The target is the delta subunit of ATP synthase from Mycoplasma. Its binding site is largely helical, with hydrophobic side chains bordered by mostly acidic ones.

Target sequence: MNNEVIYNYGLAMFELAKEENQIDIFYDQLNDIEKSLEEEQGFLKVLNSYSLDNEIKYKLIDEVFGDFNQQIINFLKVSSKNHVVNKIINIINAYKAIYYDTKKIKIGYIYTSQSISLEQINELQKAYSHKYQINLKLKNRIDPKLLGGIKIVIDDIVVDNTILNQIEKLKESILND

Starting minibinder: MTVRERIEEEVERLREASPDRYAPLSGRFRLVAEYAGDGNPEVAELLIEALRANREEYRRRRQ

Backbone model:
């Protein structure tokens, strides 16, 4: 399955979700599926199996995802029937790219030496969304090379709030007084 | 211990491990990966019944 086909499938899913006024619900459910498949490779192998009848695979999909939108469930079933479940993550990411573009969401990264809480991420997200007048989503990335503090990257914007930078600012404040 | 009994025991463990609901989504995938599906439809059908029972009990408790 080439990149054009993957994109067209993601676009088709997005347009179905938009027609049903459910683009946010699709986003959430596709994220749950992506996370689960990345963490549990065994389920991916079951869905790609040539040894199980499609009826049995469909029942497993229904029992795991029974409360999800029917179009998403059908997407999983068709992918399993055609043994292209390994492309599901790529198609989900195509959907998410269209979703972010439609919502005018900018993706930024918080680099820290240790993971930070969701509350801290949300506070920074809110503050920087307001500062730059953008709809920002921040994801935490761990960089053990950081000596301390936080580095935030949003496109070309870099905010370096490391301990070293704070010490230099304090030195400047003292010297200029 | 039968395959059915082992699956029922694992469903109970998922109930005990689910602080917000009976089986976290990743727990359901782990159960499927562990017991379903190396071409054994009888095991898969038992797993389907166990997952269905878990979801019905979760719904009942939400009421």
């Amino acid at each position: 399955m080439n990149n054009e086909v993957i994109y067209n499938y993601g676009l088709a899913m997005f347009e179905l979700a938009k027609e049903e006024n459910q683009i946010d619900i699709f986003y959430d459910q596709l994220n749950d599926i992506e996370k689960s498949l990345e963490e549990e490779q065994g389920f991916l192998k079951v869905l790609n199996s040539y040894s199980l009848d499609n009826e049995i695979k469909y029942k497993l999909i229904d029992e795991v995802f029974g409360d999800f939108n029917q179009q998403i469930i059908n997407f999983l079933k068709v992918s399993s029937k055609n043994h292209v479940v390994n492309k599901i993550i790529n198609i989900i990411n195509a959907y998410k790219a269209i979703y972010y573009d439609t919502k005018k969401i900018k993706i930024g990264y918080i680099y820290t030496s240790q993971s930070i809480s969701l509350e801290q991420i949300n506070e920074l997200q809110k503050a920087y969304s307001h500062k730059y007048q953008i709809n920002l989503k921040l994801k935490n990335r761990i960089d053990p090379k950081l000596l301390g503090g936080i580095k935030i990257v949003i496109d070309d914007i870099v905010v370096d709030n490391t301990i070293l930078n704070q010490i230099e600012k304090l030195k400047e404040s003292i010297l200029n007084d | 211990m039968t395959v059915r009994e082992r699956i029922e025991e694992e469903v109970e463990r998922l109930r005990e491990a689910s602080p917000d609901r009976y089986a976290p989504l990743s727990g359901r995938f782990r159960l499927v990966a562990e017991y379903a599906g190396d071409g054994n439809p009888e095991v898969a059908e038992l797993l389907i019944e166990a997952l269905r029972a878990n979801r019905e009990e979760y719904r009942r408790r939400r009421q």

Helices 2 and 3 of the binder face a patch that includes target F43, L60, V64 and F65, flanked by E40, K59, E63 and D67. All structures and binding outcomes here are computed from models of the complex, not measured. Each variant is compared with the parent sequence, the best design up to that point.

## Variant 1

Binder F29, in helix 2, rests against target S36, E40, F43, V64 and F65. What does F29Q do?

Prediction: The replacement is predicted to weaken binding greatly, leaving no reliable docked arrangement. A polar amide probably suits this largely hydrophobic pocket poorly.

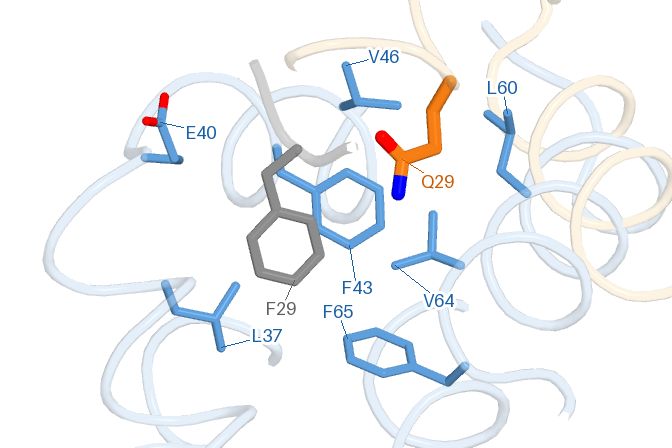
F29Q overlaid on the parent pose near target F43, V64 and F65, with the old side chain gray, the new one orange and target residues blue. Here and below, any dashes link polar atoms that lie close in one sampled model; the discussion ignores those that don't recur across predictions.

## Variant 2

Binder A33, a turn further along helix 2, only grazes target G42 and F43. How does A33I fare?

Prediction: Much weaker binding is expected, with no dependable pose. Isoleucine may be too bulky among the neighbors it has in this parent sequence.

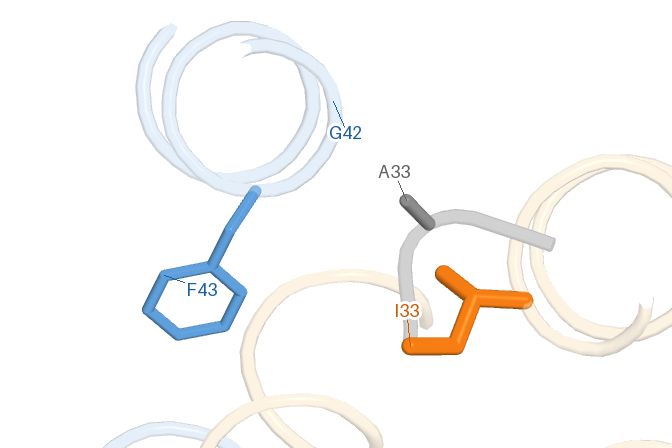
A33I overlaid on the parent pose beside target G42 and F43.

## Variant 3

Binder L25 lies against target V64 and F65, A33 skims G42 and F43, and R52 forms a salt bridge with E63. What follows from L25A, A33V and R52F together?

Prediction: The set is predicted to weaken binding sharply, and docking becomes uncertain. Trimming a hydrophobic contact and removing a charge pair could both hurt, but their effects cannot be separated from that of A33V.

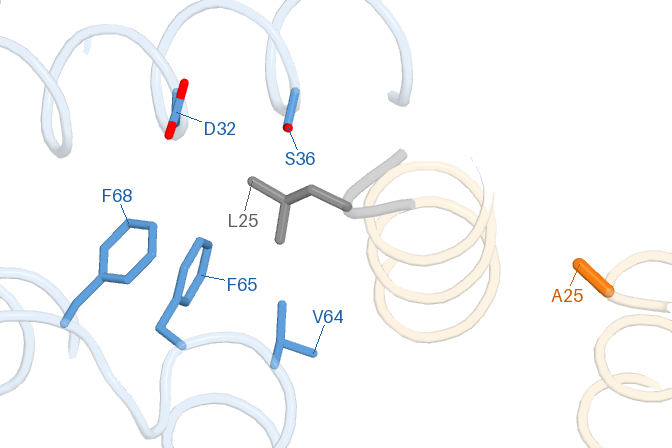
L25A overlaid on the parent pose near target V64, F65 and F68.

## Variant 4

Binder R28 hydrogen-bonds to the backbone of target V64, R30 pairs with E40, and I48 leans on K59 and L60. What about R28A, R30Y and I48D?

Prediction: Modelled binding weakens greatly, and no clear pose emerges. The variant gives up both arginines and puts a carboxylate beside hydrophobic target L60; any of these could contribute.

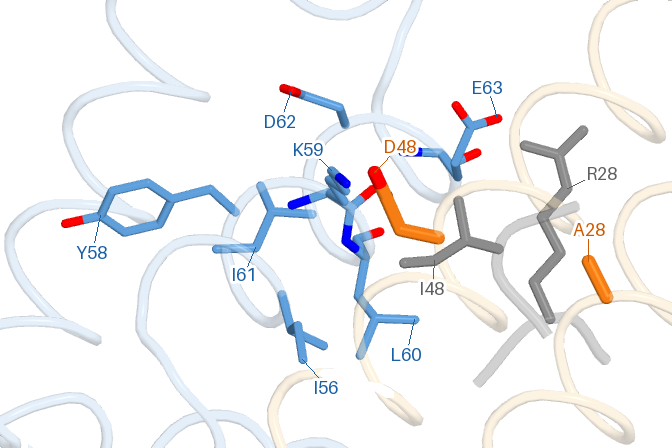
R28A and I48D overlaid on the parent pose, with target K59, L60 and E63.

## Variant 5

Binder P41, early in helix 3, makes only glancing contact with target L52 and I56. What is the effect of P41A?

Prediction: This replacement is predicted to strengthen binding greatly and enters the parent sequence. A41 touches the target just as lightly, but binder S26 now meets target S36 and hydrogen-bonds to E39. Binder L47 loses its packing against target L60, and binder R55 its hydrogen bond to the D62 backbone. Removing proline's backbone constraint may let the helices settle differently.

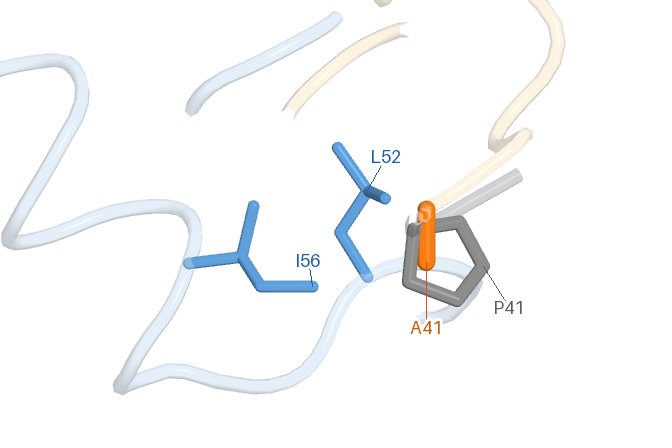
P41A with target L52 and I56.

## Variant 6

In the new parent sequence, binder A33 sits against target G42. What does A33I do here?

Prediction: It is again predicted to weaken binding substantially, with no trustworthy placement. The change at binder position 41 apparently does not make room for isoleucine.

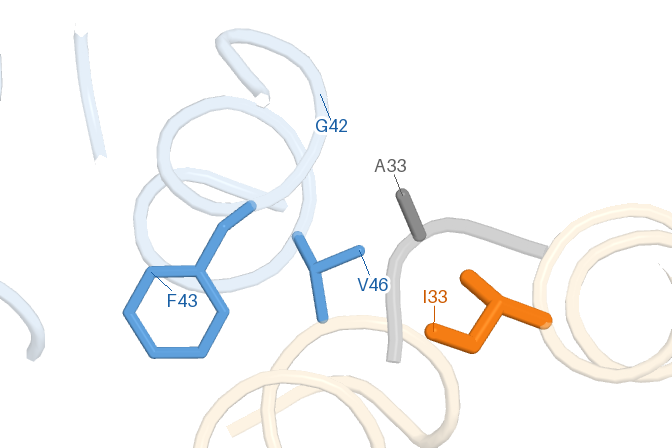
A33I overlaid on the parent pose near target G42, F43 and V46.

## Variant 7

Binder F29 occupies the pocket lined by target L37, F43, V64 and F65, R30 contacts E40, and A41 brushes L52 and I56. How do F29V, R30D and A41S fare?

Prediction: A large loss of binding is predicted, and the pose is unresolved. Valine may be too short for the pocket, and aspartate may repel target E40, though neither is tested alone.

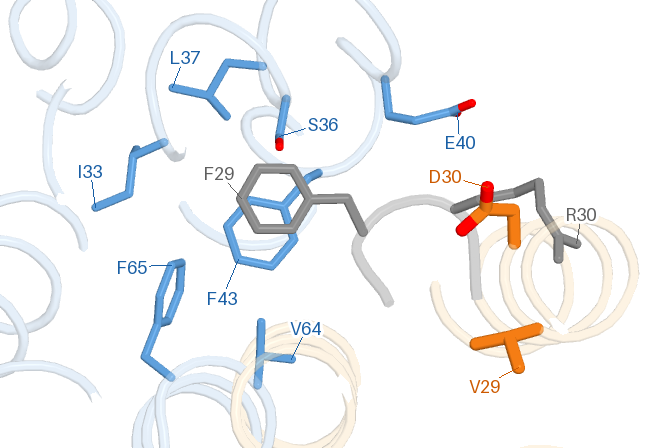
F29V and R30D overlaid on the parent pose near target L37, E40, F43 and F65.

## Variant 8

Binder A33 touches target G42, I48 rests on K59 and L60, and R55 pairs with E63 while contacting G66. What happens with A33L, I48M and R55K?

Prediction: Together they are predicted to weaken binding severely, without a convincing docked structure. The helix 3 replacements keep their general chemistry, so crowding at binder position 33 is plausible but unproven.

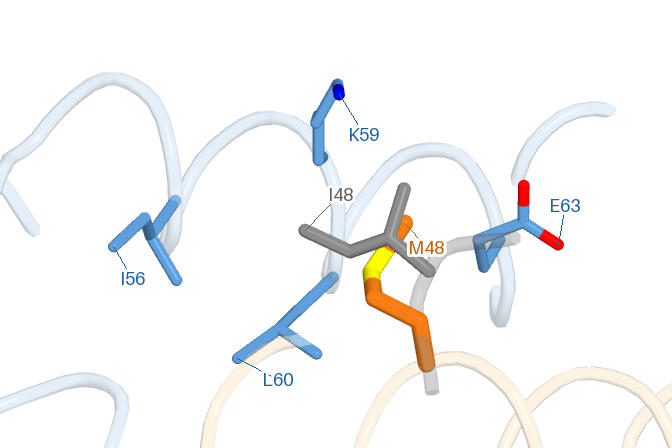
I48M with target I56, K59, L60 and E63.

## Variant 9

Binder Y22, in a loop, and Y58, in helix 3, both graze target D67, while R30 lies against E40. What comes of Y22E, R30W and Y58N?

Prediction: Computed binding is far weaker. The binder shifts, none of the new residues keeps a consistent target contact, and binder R28 no longer packs against target V64. Added negative charge and a lost arginine may suit this acidic surface poorly.

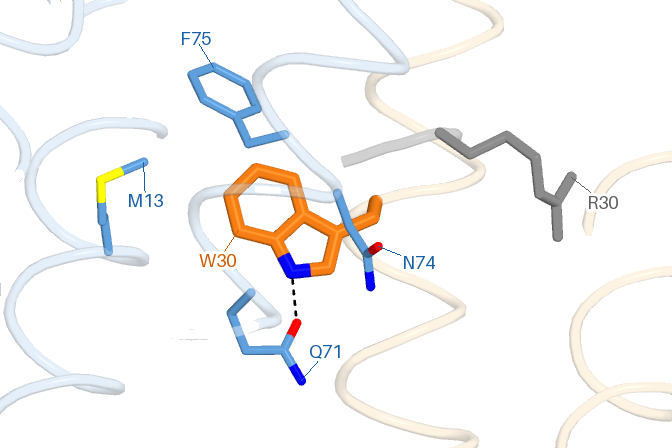
R30W with the old binder overlaid on the new pose, near target M13, Q71, N74 and F75.

## Variant 10

Binder N40, in the loop before helix 3, has slight contact with target L52. What does N40D change?

Prediction: Binding is predicted to stay about the same, and the parent sequence is kept. D40 touches target L52 just as faintly, so the charge probably has little to interact with.

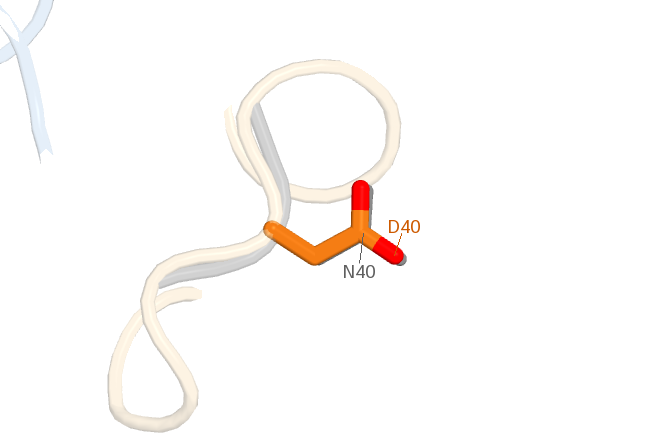
N40D, with no target residue near enough to draw.

## Variant 11

Binder A23, a loop residue, has no lasting contact with the target. What is the effect of A23V?

Prediction: Expected binding is essentially unchanged, so the replacement is not kept. V23 also stays clear of the target. A salt bridge appears between binder R30 and target E40, without an evident benefit.

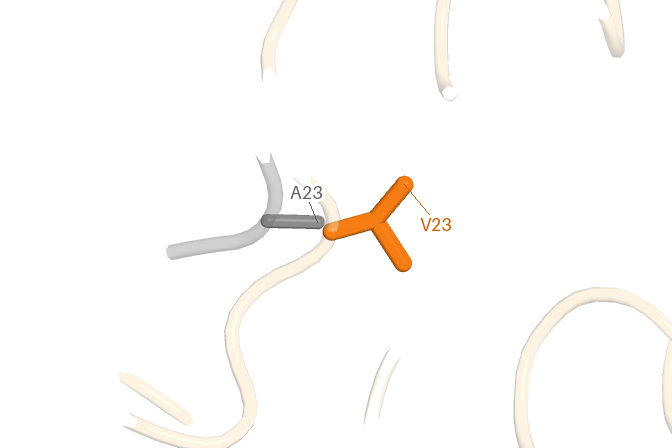
A23V, with no target residue within drawing range.

## Variant 12

Binder R28 hydrogen-bonds to the target V64 backbone, F29 fills the pocket around F43 and F65, and A33 contacts G42. How do R28K, F29M and A33I fare together?

Prediction: The combination is predicted to strengthen binding, and all three replacements join the parent sequence. K28 preserves the hydrogen bond. M29 keeps target S36, L37, E40, F43 and F65 but gives up V64, which binder L25 now contacts. I33 spans target E40, G42 and F43. Binder Y22 gains a hydrogen bond to target D67, while binder S26 packs less against E39.

Since A33I alone is unfavorable in both earlier settings, its neighbors seem to matter. Flexible methionine may leave space that the rigid phenylalanine ring denies it, although no variant separates this from R28K.

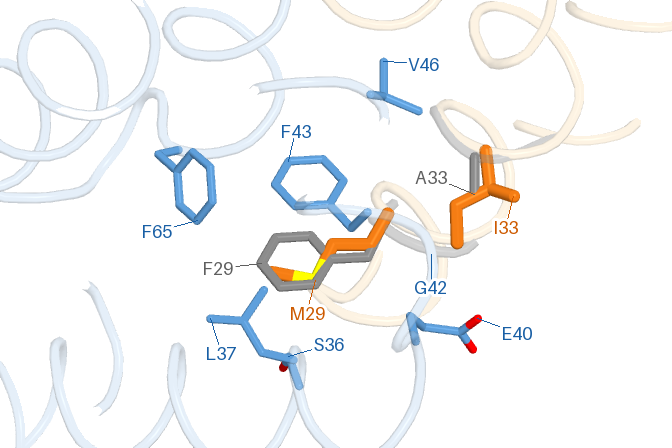
F29M and A33I with target L37, E40, G42, F43 and F65.

## Variant 13

Binder K28 hydrogen-bonds to the target V64 backbone, M29 sits against L37, F43 and F65, and A41 skims L52 and I56. What do K28V, M29Y and A41F do?

Prediction: They are predicted to weaken binding greatly, and the model finds no secure pose. Valine cannot supply lysine's side-chain hydrogen bond, and tyrosine may crowd binder I33. The bulk of A41F could also contribute.

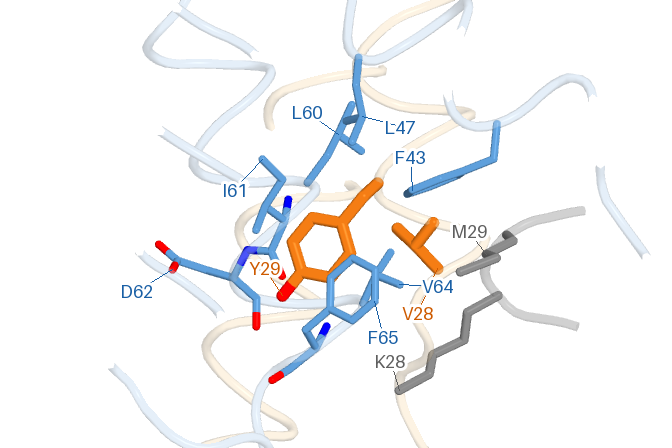
M29Y and K28V overlaid on the parent pose near target F43, V64 and F65.

## Variant 14

Binder G37, in a loop, lightly touches target V46, as A41 does L52 and I56, and binder L47 does L60. What follows from G37S, A41G and L47I?

Prediction: Little change in binding is predicted, and the parent sequence stands. S37 and G41 remain peripheral. I47 packs against target L60, but binder V32 loses that contact and binder Y22 lets go of target D67, so gains and losses may cancel. The tolerance of glycine suggests that P41A helps mainly by removing proline.

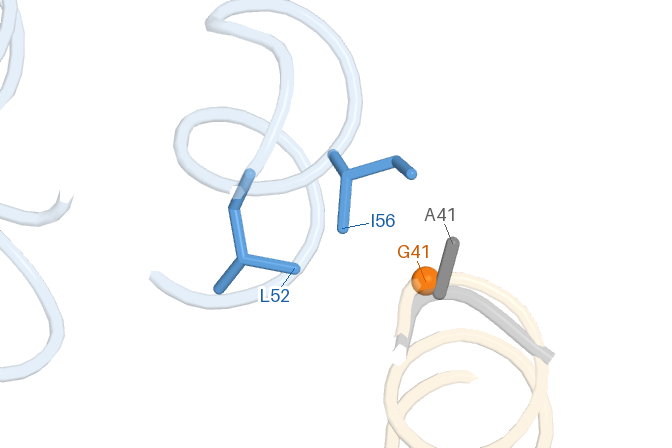
A41G with target L52 and I56.

## Variant 15

Binder I33 covers target E40, G42 and F43, R55 pairs with E63, and R59 just reaches G66 and D67. How do I33L, R55Y and R59T fare?

Prediction: Much weaker binding is expected, with the binder's placement uncertain. Removing positive charges near target E63 and D67 is a likely cause, though leucine's different branching may also matter.

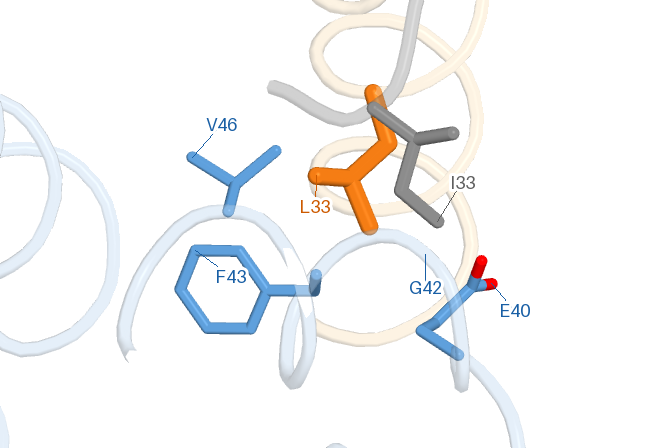
I33L with target E40, G42, F43 and V46.

## Variant 16

Binder E45, in helix 3, forms a salt bridge with target K59. What does E45I do?

Prediction: This single replacement is predicted to weaken binding greatly, leaving no well-defined complex. Isoleucine cannot pair with lysine, which suggests that the salt bridge helps position helix 3.

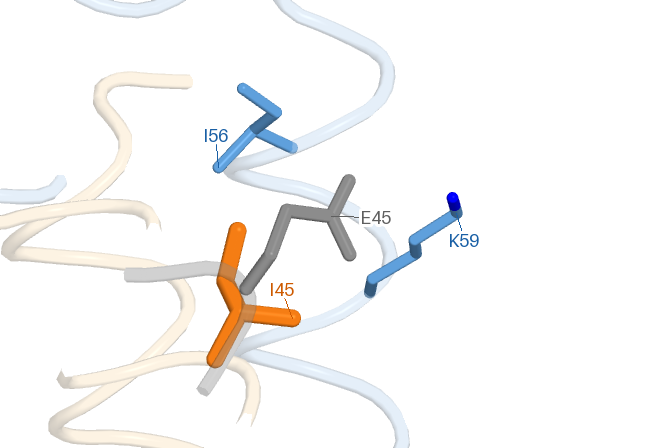
E45I overlaid on the parent pose beside target I56 and K59.

## What the target favors

The best design is variant 12, which carries R28K, F29M, A33I and P41A. Its interface is modelled with confidence, and its predicted binding is far stronger than that of the starting design.

Final sequence: MTVRERIEEEVERLREASPDRYAPLSGKMRLVIEYAGDGNAEVAELLIEALRANREEYRRRRQ

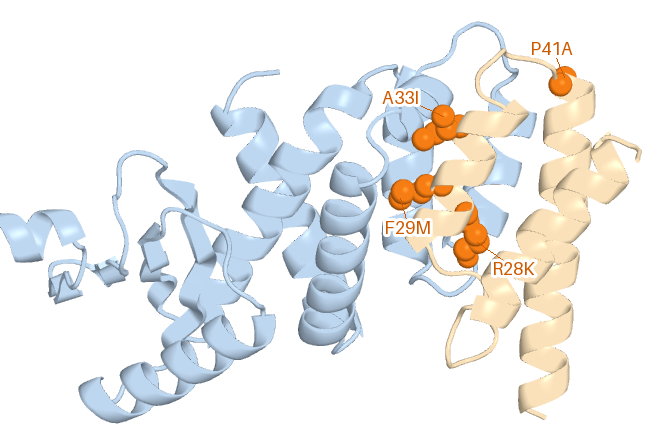
The final complex, with the target pale blue, the binder pale orange and side chains that differ from the start as orange spheres.

The predictions favor a hydrophobic face on binder helix 2, where L25, M29, V32 and I33 cover the region around target F43, V64 and F65. Binder I48 adds packing against target L60 from helix 3. Isoleucine at binder position 33 is favored only in company with M29 and K28.

Around this core, the favored design complements the target's charges: binder E45 pairs with target K59, binder R30 with target E40, and binder R52 and R55 with target E63. Binder K28, S26 and Y22 hydrogen-bond to the target's V64 backbone, E39 and D67, respectively. Of these polar positions, only 45 is tested alone.

The predictions argue against a polar amide at binder position 29, enlarging position 33 while F29 remains, proline at 41, and trading the acid at 45 for a hydrophobic side chain. The modest loop replacements at binder positions 23 and 40 make little predicted difference.